Side-chain recognition between a minibinder and a DUF3253 protein

The target was a DUF3253 domain-containing protein from Alphaproteobacteria, or possibly a single domain of it.

Target sequence: MADGSKTECRTPTPGRDGATRIPTWKFDALRAAILDAVGAAGGTGLPFADLPAEVATRLDDTLRAKLGSVSWHTTTVKLELEVRGELARLPGSGPQRLVLA

Starting design, a minibinder of 76 residues: MSLEEKLKELVKKYPKNKDIIQGIGYFLEVPYGLSEEQAEKVLDKVLEDKPYDFNNPKEVDEMFKKGIEYAKDILN

A model of the two together, with the target as the first chain:
């Protein structure tokens, strides 16, 4: 990936403004891995606590070496996917579980 | 001191790591359903473990892993 484009990552949290921008090649890789991991968990949902580890298994070694923090990028991209309506949280008051929207 | 105020103080210490520090707040509070007070407590425990280097991606990942462990302990 030699292009210098960046993708804006927003948050669904009310009252928080400001967005983080990351290189588009990072966003695309994280989006693909996140959607695959959450989709594999099905309707019972994937615990968010497990998401960074599941994403890590879906990134090749070259990409992982260039990425930086898996947990931070996973969280950052996951929030944007919620804003876009590609991910949803299962209802409930306990630890967050994710499903495809 | 609230979680938000604590994060702002941390940004003052590490101004070049603002995005990472703000991500910690979201990671600790929103995804786990923690109250702000619970998230602050988890942050305190994480920061007491060691002086994590926010410029080192592996240390950032380790910090997040510890945060998950402490969040699970609080929620039981």
């Amino acid at each position: 990936m030699a292009d210098g484009s960046k993708t804006e990552c927003r948050t669904p949290t009310p009252g928080r403004d400001g967005a983080t921008r990351i290189p588009t090649w990072k966003f695309d890789a994280l989006r693909a891995a996140i959607l695959d991991a959450v989709g594999a968990a099905g309707g019972t949902g994937l615990p968010f606590a497990d998401l960074p580890a599941e994403v890590a298994t879906r990134l090749d070694d070259t990409l992982r070496a260039k990425l930086g923090s898996v947990s931070w990028h996973t969280t950052t991209v996951k929030l944007e996917l919620e804003v876009r309506g590609e991910l949803a949280r299962l209802p409930g008051s306990g630890p967050q579980r994710l499903v495809l929207a | 001191m609230s979680l938000e105020e604590k994060l702002k103080e941390l940004v003052k210490k590490y101004p070049k790591n603002k995005d990472i520090i703000q991500g910690i707040g979201y990671f600790l509070e929103v995804p786990y359903g923690l109250s702000e007070e619970q998230a602050e407590k988890v942050l305190d425990k994480v920061l007491e473990d060691k002086p994590y280097d926010f410029n080192n991606p592996k240390e950032v990942d380790e910090m997040f892993k510890k945060g998950i462990e402490y969040a699970k302990d609080i929620l039981n």

The starting design lay against the target with its second and fourth helices. Along helix 2, binder D19 and I20 met target W72, binder Y26 rested against target T11, R16 and L79, and binder F27, P31 and Y32 gathered around target F48. Along helix 4, binder P57, V60, D61 and F64 covered the target stretch from G68 to W72, where a loop runs into a helix.

All structures and binding outcomes here were computed, and none was tested by experiment. Each round edited the best design so far, called the parent, and was judged against it. Edits always refer to binder positions.

Round 1. After D19M and F27L, the binder was predicted to bind more loosely. In the parent, D19 had touched target T20 and W72, with a backbone hydrogen bond to the latter, while F27 had leaned on target F48. The variant could not be placed reliably, so its contacts were unknown. Losing either the small acidic side chain or the aromatic ring might have been responsible, and neither edit was kept.

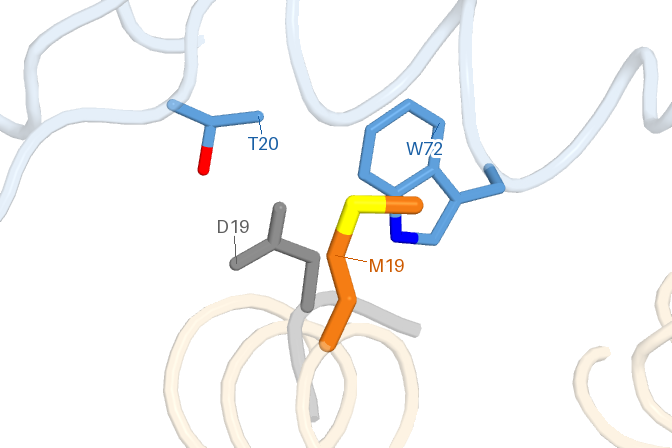
The D19M edit beside target T20 and W72, with the old side chain in gray, the new one in orange and target residues in blue. In every panel, a dashed line is a polar contact in that particular model; the description keeps to bonds found in a majority of the models.

Round 2. Computationally, the binder carrying Y32M and D61M bound far less favorably than the parent. Binder Y32 had covered target F48 and A49. Binder D61 had hydrogen-bonded to target S69 and S71 and to the backbone of V70 and S71. No dependable binding mode emerged for the variant, which was set aside. Methionine cannot reproduce a carboxylate's hydrogen bonds, a plausible cause, although the paired edits left the blame unassigned.

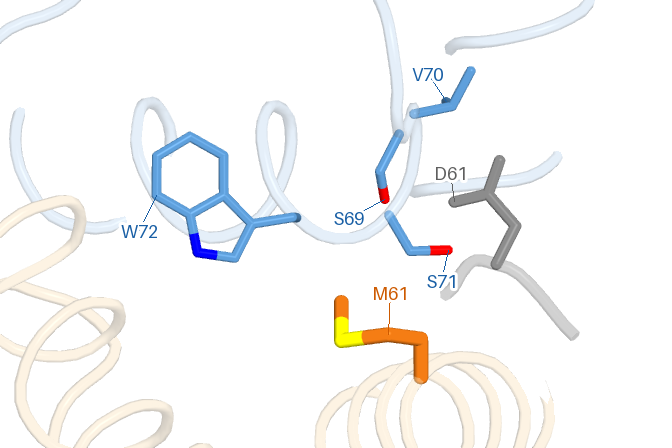
The D61M edit, laid onto the parent's pose, with target S69, V70, S71 and W72.

Round 3. Per the model, binding after D19W and Y26Q moved downward relative to the parent. One edit put a bulky indole where aspartate had met target T20 and W72. The other put a neutral amide where tyrosine had met target T11, R16 and L79. The variant's placement was too uncertain to distinguish crowding at one site from lost contact at the other, and the parent stood.

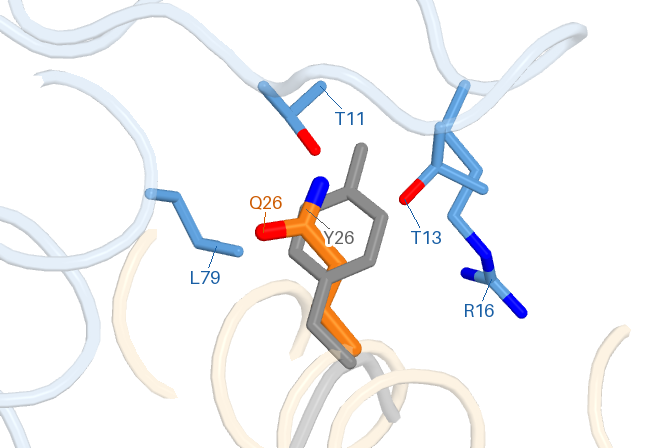
The Y26Q edit with target T11, T13, R16 and L79.

Round 4. There was reason to expect that D61K made binding much weaker. The aspartate had sat at the start of a target helix, where exposed backbone NH groups and serine hydroxyls suit a hydrogen-bond acceptor. Lysine is longer, positively charged and a donor, so it probably could not serve that site, though the model offered no trustworthy pose to confirm this. The edit was rejected.

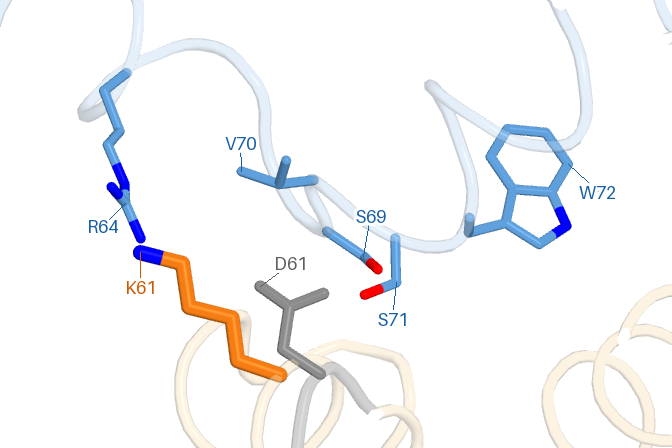
The D61K edit, superposed on the parent's pose, with target R64, S69, V70, S71 and W72.

Round 5. After Y26D, the binder was predicted to bind more tightly. The tyrosine had simply rested against target T11, R16 and L79, whereas the aspartate formed a salt bridge with R16 and still touched L79. A complementary charge appeared to be worth more beside this loop arginine than a broad aromatic surface. The variant became the parent.

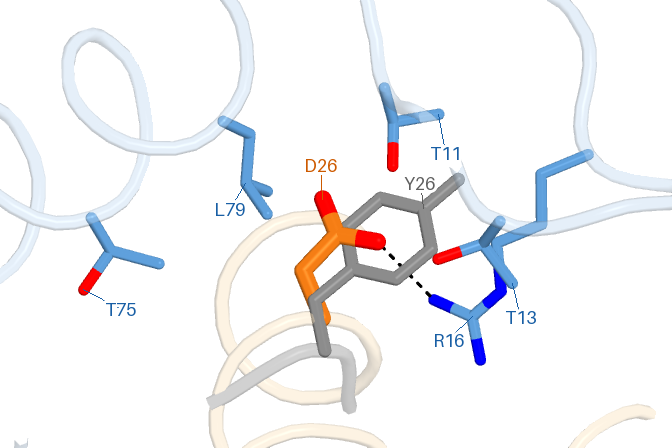
The Y26D edit with target T11, T13, R16, T75 and L79.

Round 6. Computationally, the binder carrying G33L bound less favorably than the parent. The glycine, in a binder loop, had only grazed target S93 and G94. Leucine made fuller contact with S93, but neighboring binder Y32 lost its contact with target A49. Glycine permits backbone angles that leucine disfavors, so the edit may have strained the loop and shifted the adjacent helix end. Glycine was retained.

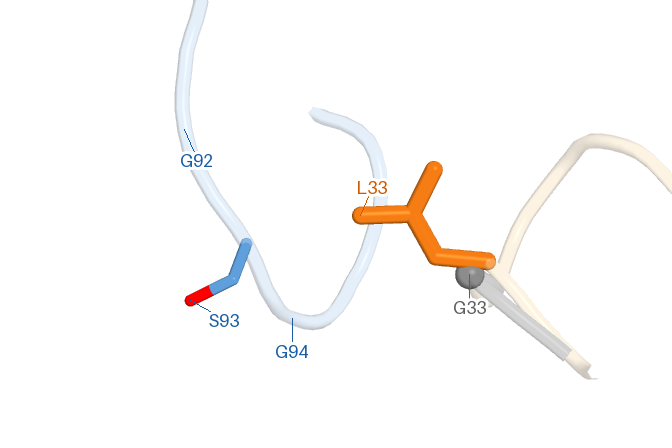
The G33L edit beside target G92, S93 and G94.

Round 7. Per the model, binding after V60L moved sharply downward. The valine, in helix 4, had fitted against target S69, and with leucine the complex had no well-defined arrangement. Both residues are hydrophobic, so size or shape was the likelier problem: leucine reaches farther and may have held the helix away from the target loop. Valine stayed.

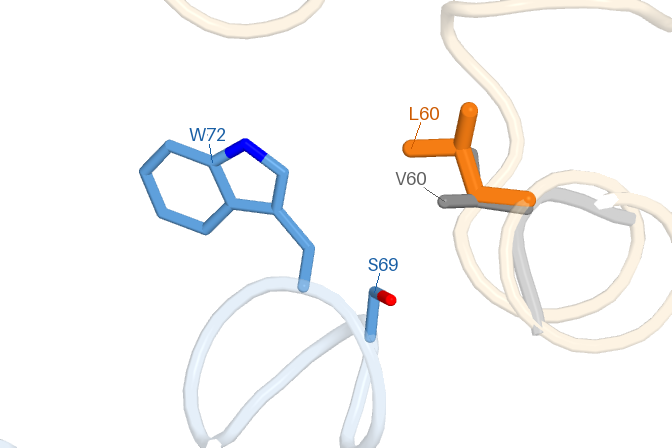
The V60L edit with target S69 and W72.

Round 8. There was reason to expect that D19F and P57Y together made binding much weaker. Binder D19 had lain against target W72, and binder P57, in helix 4, against target G68. Each edit introduced a large aromatic ring in place of a compact residue, and the new contacts could not be established. Every replacement of D19 so far had accompanied a predicted loss, but always with a second edit, so its own importance remained unproven. The parent was unchanged.

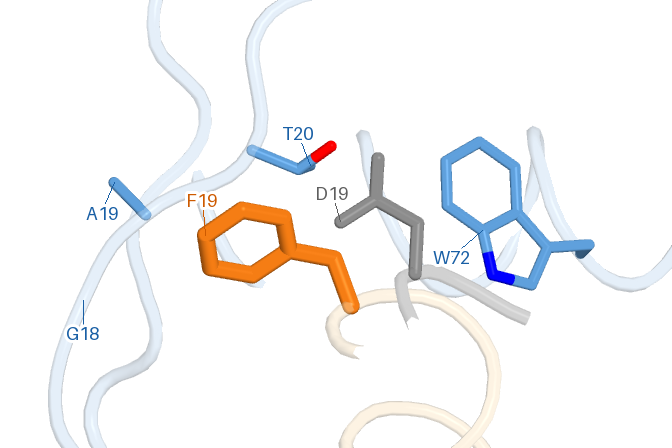
The D19F edit with target G18, A19, T20 and W72.

Round 9. After K72R, the binder was predicted to bind about as before. The lysine, in helix 4, had only brushed target A49, and arginine brushed both A49 and D50 without forming a salt bridge. Elsewhere, binder D61 lost a hydrogen bond to target S71 at no evident net cost. The edited position seemed too peripheral for an exchange of positive side chains to matter, and lysine was kept.

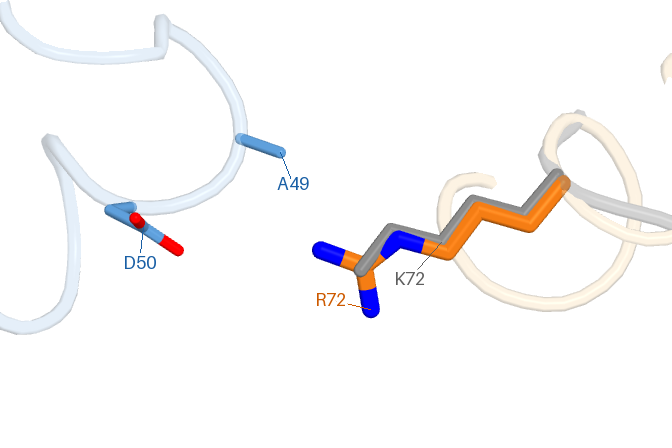
The K72R edit near target A49 and D50.

Round 10. Computationally, the binder carrying F64Y bound comparably to the parent. Either ring projected from helix 4 onto target S71 and W72. The added hydroxyl found no hydrogen-bond partner on the target, which suggested that the shared aromatic ring did the useful work. The edit was not carried forward.

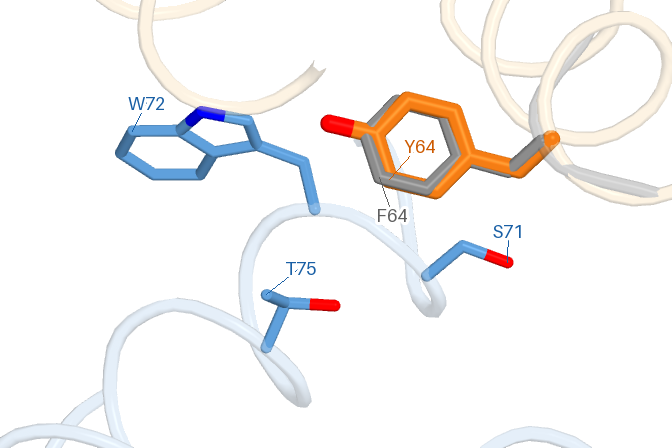
The F64Y edit with target S71, W72 and T75.

Round 11. Per the model, binding after F27M and P31E moved upward. Methionine took over the phenylalanine's contact with target F48, offering a flexible hydrophobic chain in place of a rigid ring. Glutamate preserved the proline's contact with F48 and its backbone-to-backbone hydrogen bond with target Q96. It added a salt bridge to target K78 and a further hydrogen bond to Q96, but also came near the like charge of target E82. Binder Y32 meanwhile lost touch with target A49. Neither edit could be credited alone, and both entered the parent.

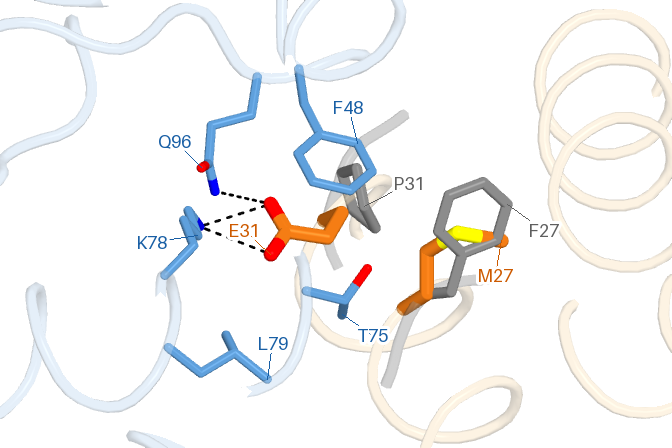
The P31E and F27M edits with target F48, T75, K78, L79 and Q96.

Round 12. There was reason to expect that E29M and F64L made binding much weaker. Binder E29, in helix 2, had joined D26 in pairing with target R16, and binder F64 had covered target S71 and W72. The edits thus removed a charge from one helix and an aromatic face from the other. Either loss could have mattered, and the variant, which settled into no reliable pose, was dropped.

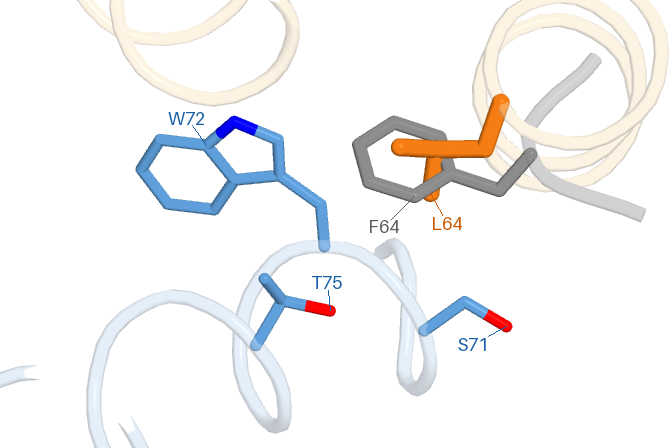
The F64L edit with target S71, W72 and T75.

Round 13. After Y32M, the binder was predicted to bind more tightly. Methionine touched target F48 and P95 just as tyrosine had, so its own partners did not explain the gain. Nearby, binder D26 acquired a hydrogen bond to target T13. Binder E31 gained contact with target L79 and escaped the charge of target E82, while giving up its extra hydrogen bond to Q96. The slimmer side chain may have let helix 2 settle better, and the edit was adopted. It also cast suspicion on D61M in round 2, although that parent had been different.

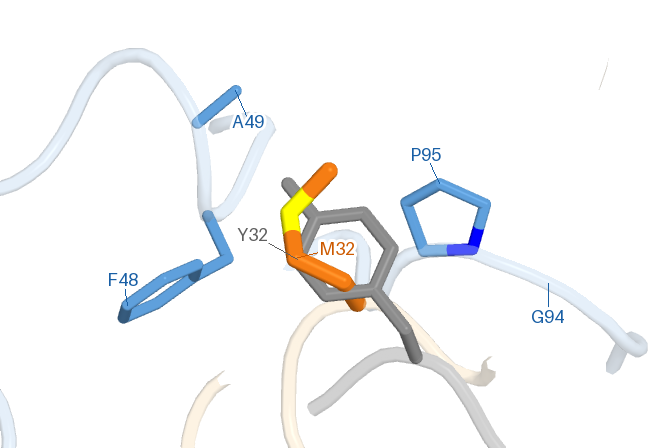
The Y32M edit with target F48, A49, G94 and P95.

Round 14. Computationally, the binder carrying D26P and E31K bound far less favorably than the parent. Binder D26 had paired with target R16 and hydrogen-bonded to target T11 and T13, while binder E31 had paired with target K78. Proline removed the first charge and risked distorting helix 2, and lysine reversed the second. With no credible structure for the variant, these explanations remained inferences. Both edits were discarded.

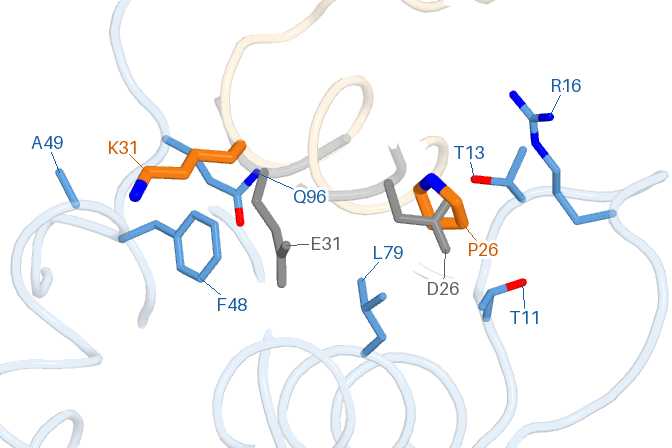
The E31K and D26P edits with target T11, T13, R16, F48, A49, L79 and Q96.

Round 15. Per the model, binding after I68V moved neither up nor down. This helix 4 position still reached target A49 with one carbon fewer, and binder V30 gained contact with target L79. Either branched hydrophobic residue seemed adequate opposite the alanine. The parent kept its isoleucine.

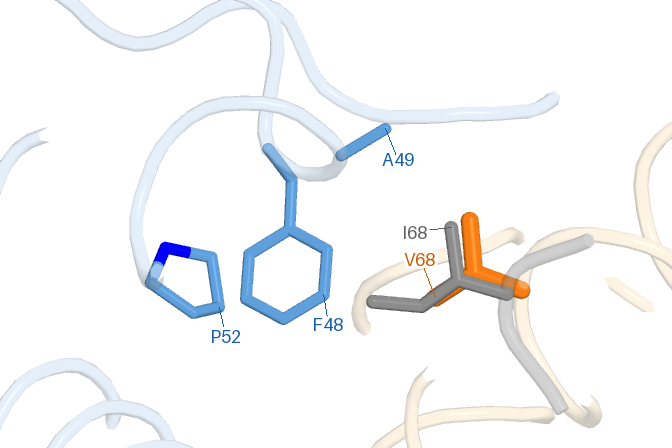
The I68V edit with target F48, A49 and P52.

Round 16. There was reason to expect that D61N and I68A made binding weaker. Asparagine preserved the hydrogen bonds to target S69, S71 and the adjoining backbone, but lacked the charge and no longer pressed against target V70. Alanine made no lasting contact where isoleucine had reached target A49. A neutral amide may have capped the target helix less well, the hydrophobic contact may have been missed, or both. Neither edit was retained.

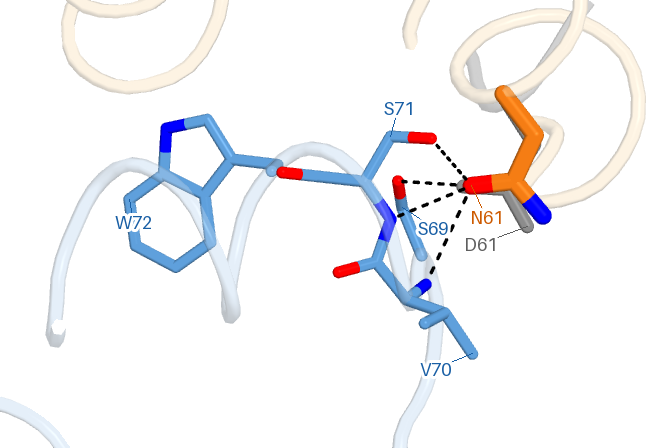
The D61N edit with target S69, V70, S71 and W72.

Round 17. After E31P and I68V, the binder was predicted to bind more tightly. The restored proline gave up the salt bridge to target K78 and the contact with L79, but kept the contact with F48 and the backbone hydrogen bond with Q96. Binder V68 still met target A49, and binder V30 picked up target L79. Because I68V alone had been neutral in the same parent, the gain pointed to proline, at least alongside V68. Its rigidity may have favored the backbone shape needed at Q96. This also hinted that F27M had driven the gain in round 11, though it was never tested alone. Both new edits were kept.

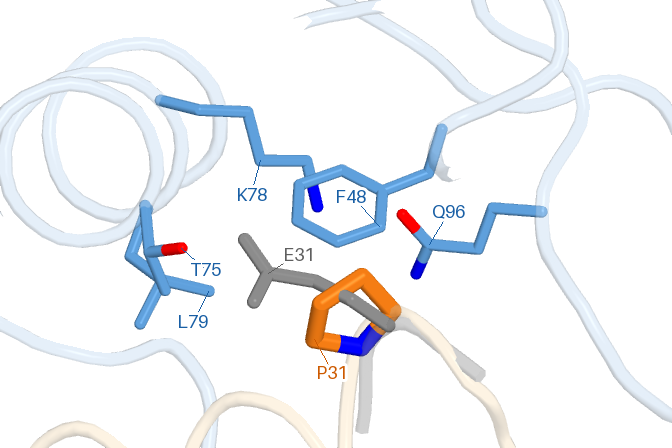
The E31P edit with target F48, T75, K78, L79 and Q96.

The design from round 17 ranked highest in the series and was predicted to bind far better than the start. It differed from the start by Y26D, F27M, Y32M and I68V.

Final sequence: MSLEEKLKELVKKYPKNKDIIQGIGDMLEVPMGLSEEQAEKVLDKVLEDKPYDFNNPKEVDEMFKKGVEYAKDILN

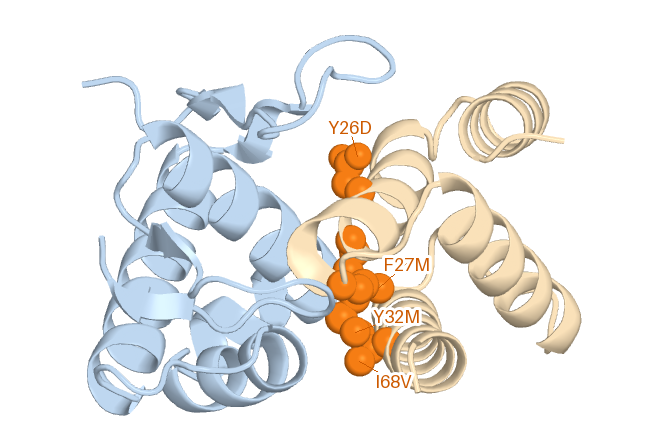
The whole final complex, with the target in pale blue, the binder in pale orange and side chains that differ from the start as orange spheres.

On helix 2, the predictions favored an acidic patch beside a hydrophobic one. Binder D26 and E29 both paired with target R16, and the evidence for an acid was most direct at position 26. Around target F48, the preferred combination was methionine at binder positions 27 and 32 with proline at 31, whose backbone bonded to target Q96. Binder V30 covered target P12 and L79, and binder D19 and I20 lay against target W72.

On helix 4, the predictions favored aspartate at position 61 to accept hydrogen bonds from target S69 through S71, with a compact valine at 60. Either phenylalanine or tyrosine served at 64 against target W72, and either valine or isoleucine at 68 against target A49.

The predictions argued most clearly against lysine at binder position 61 and leucine at 60, and to a lesser degree against leucine at 33. Paired edits gave less certain warnings against bulky residues at 19 and 57, removal of the acids facing target R16, lysine at 31, loss of the ring at 64 and alanine at 68. Overall, they favored charges matched to the target's polar sites and hydrophobic side chains sized to fit, rather than added bulk.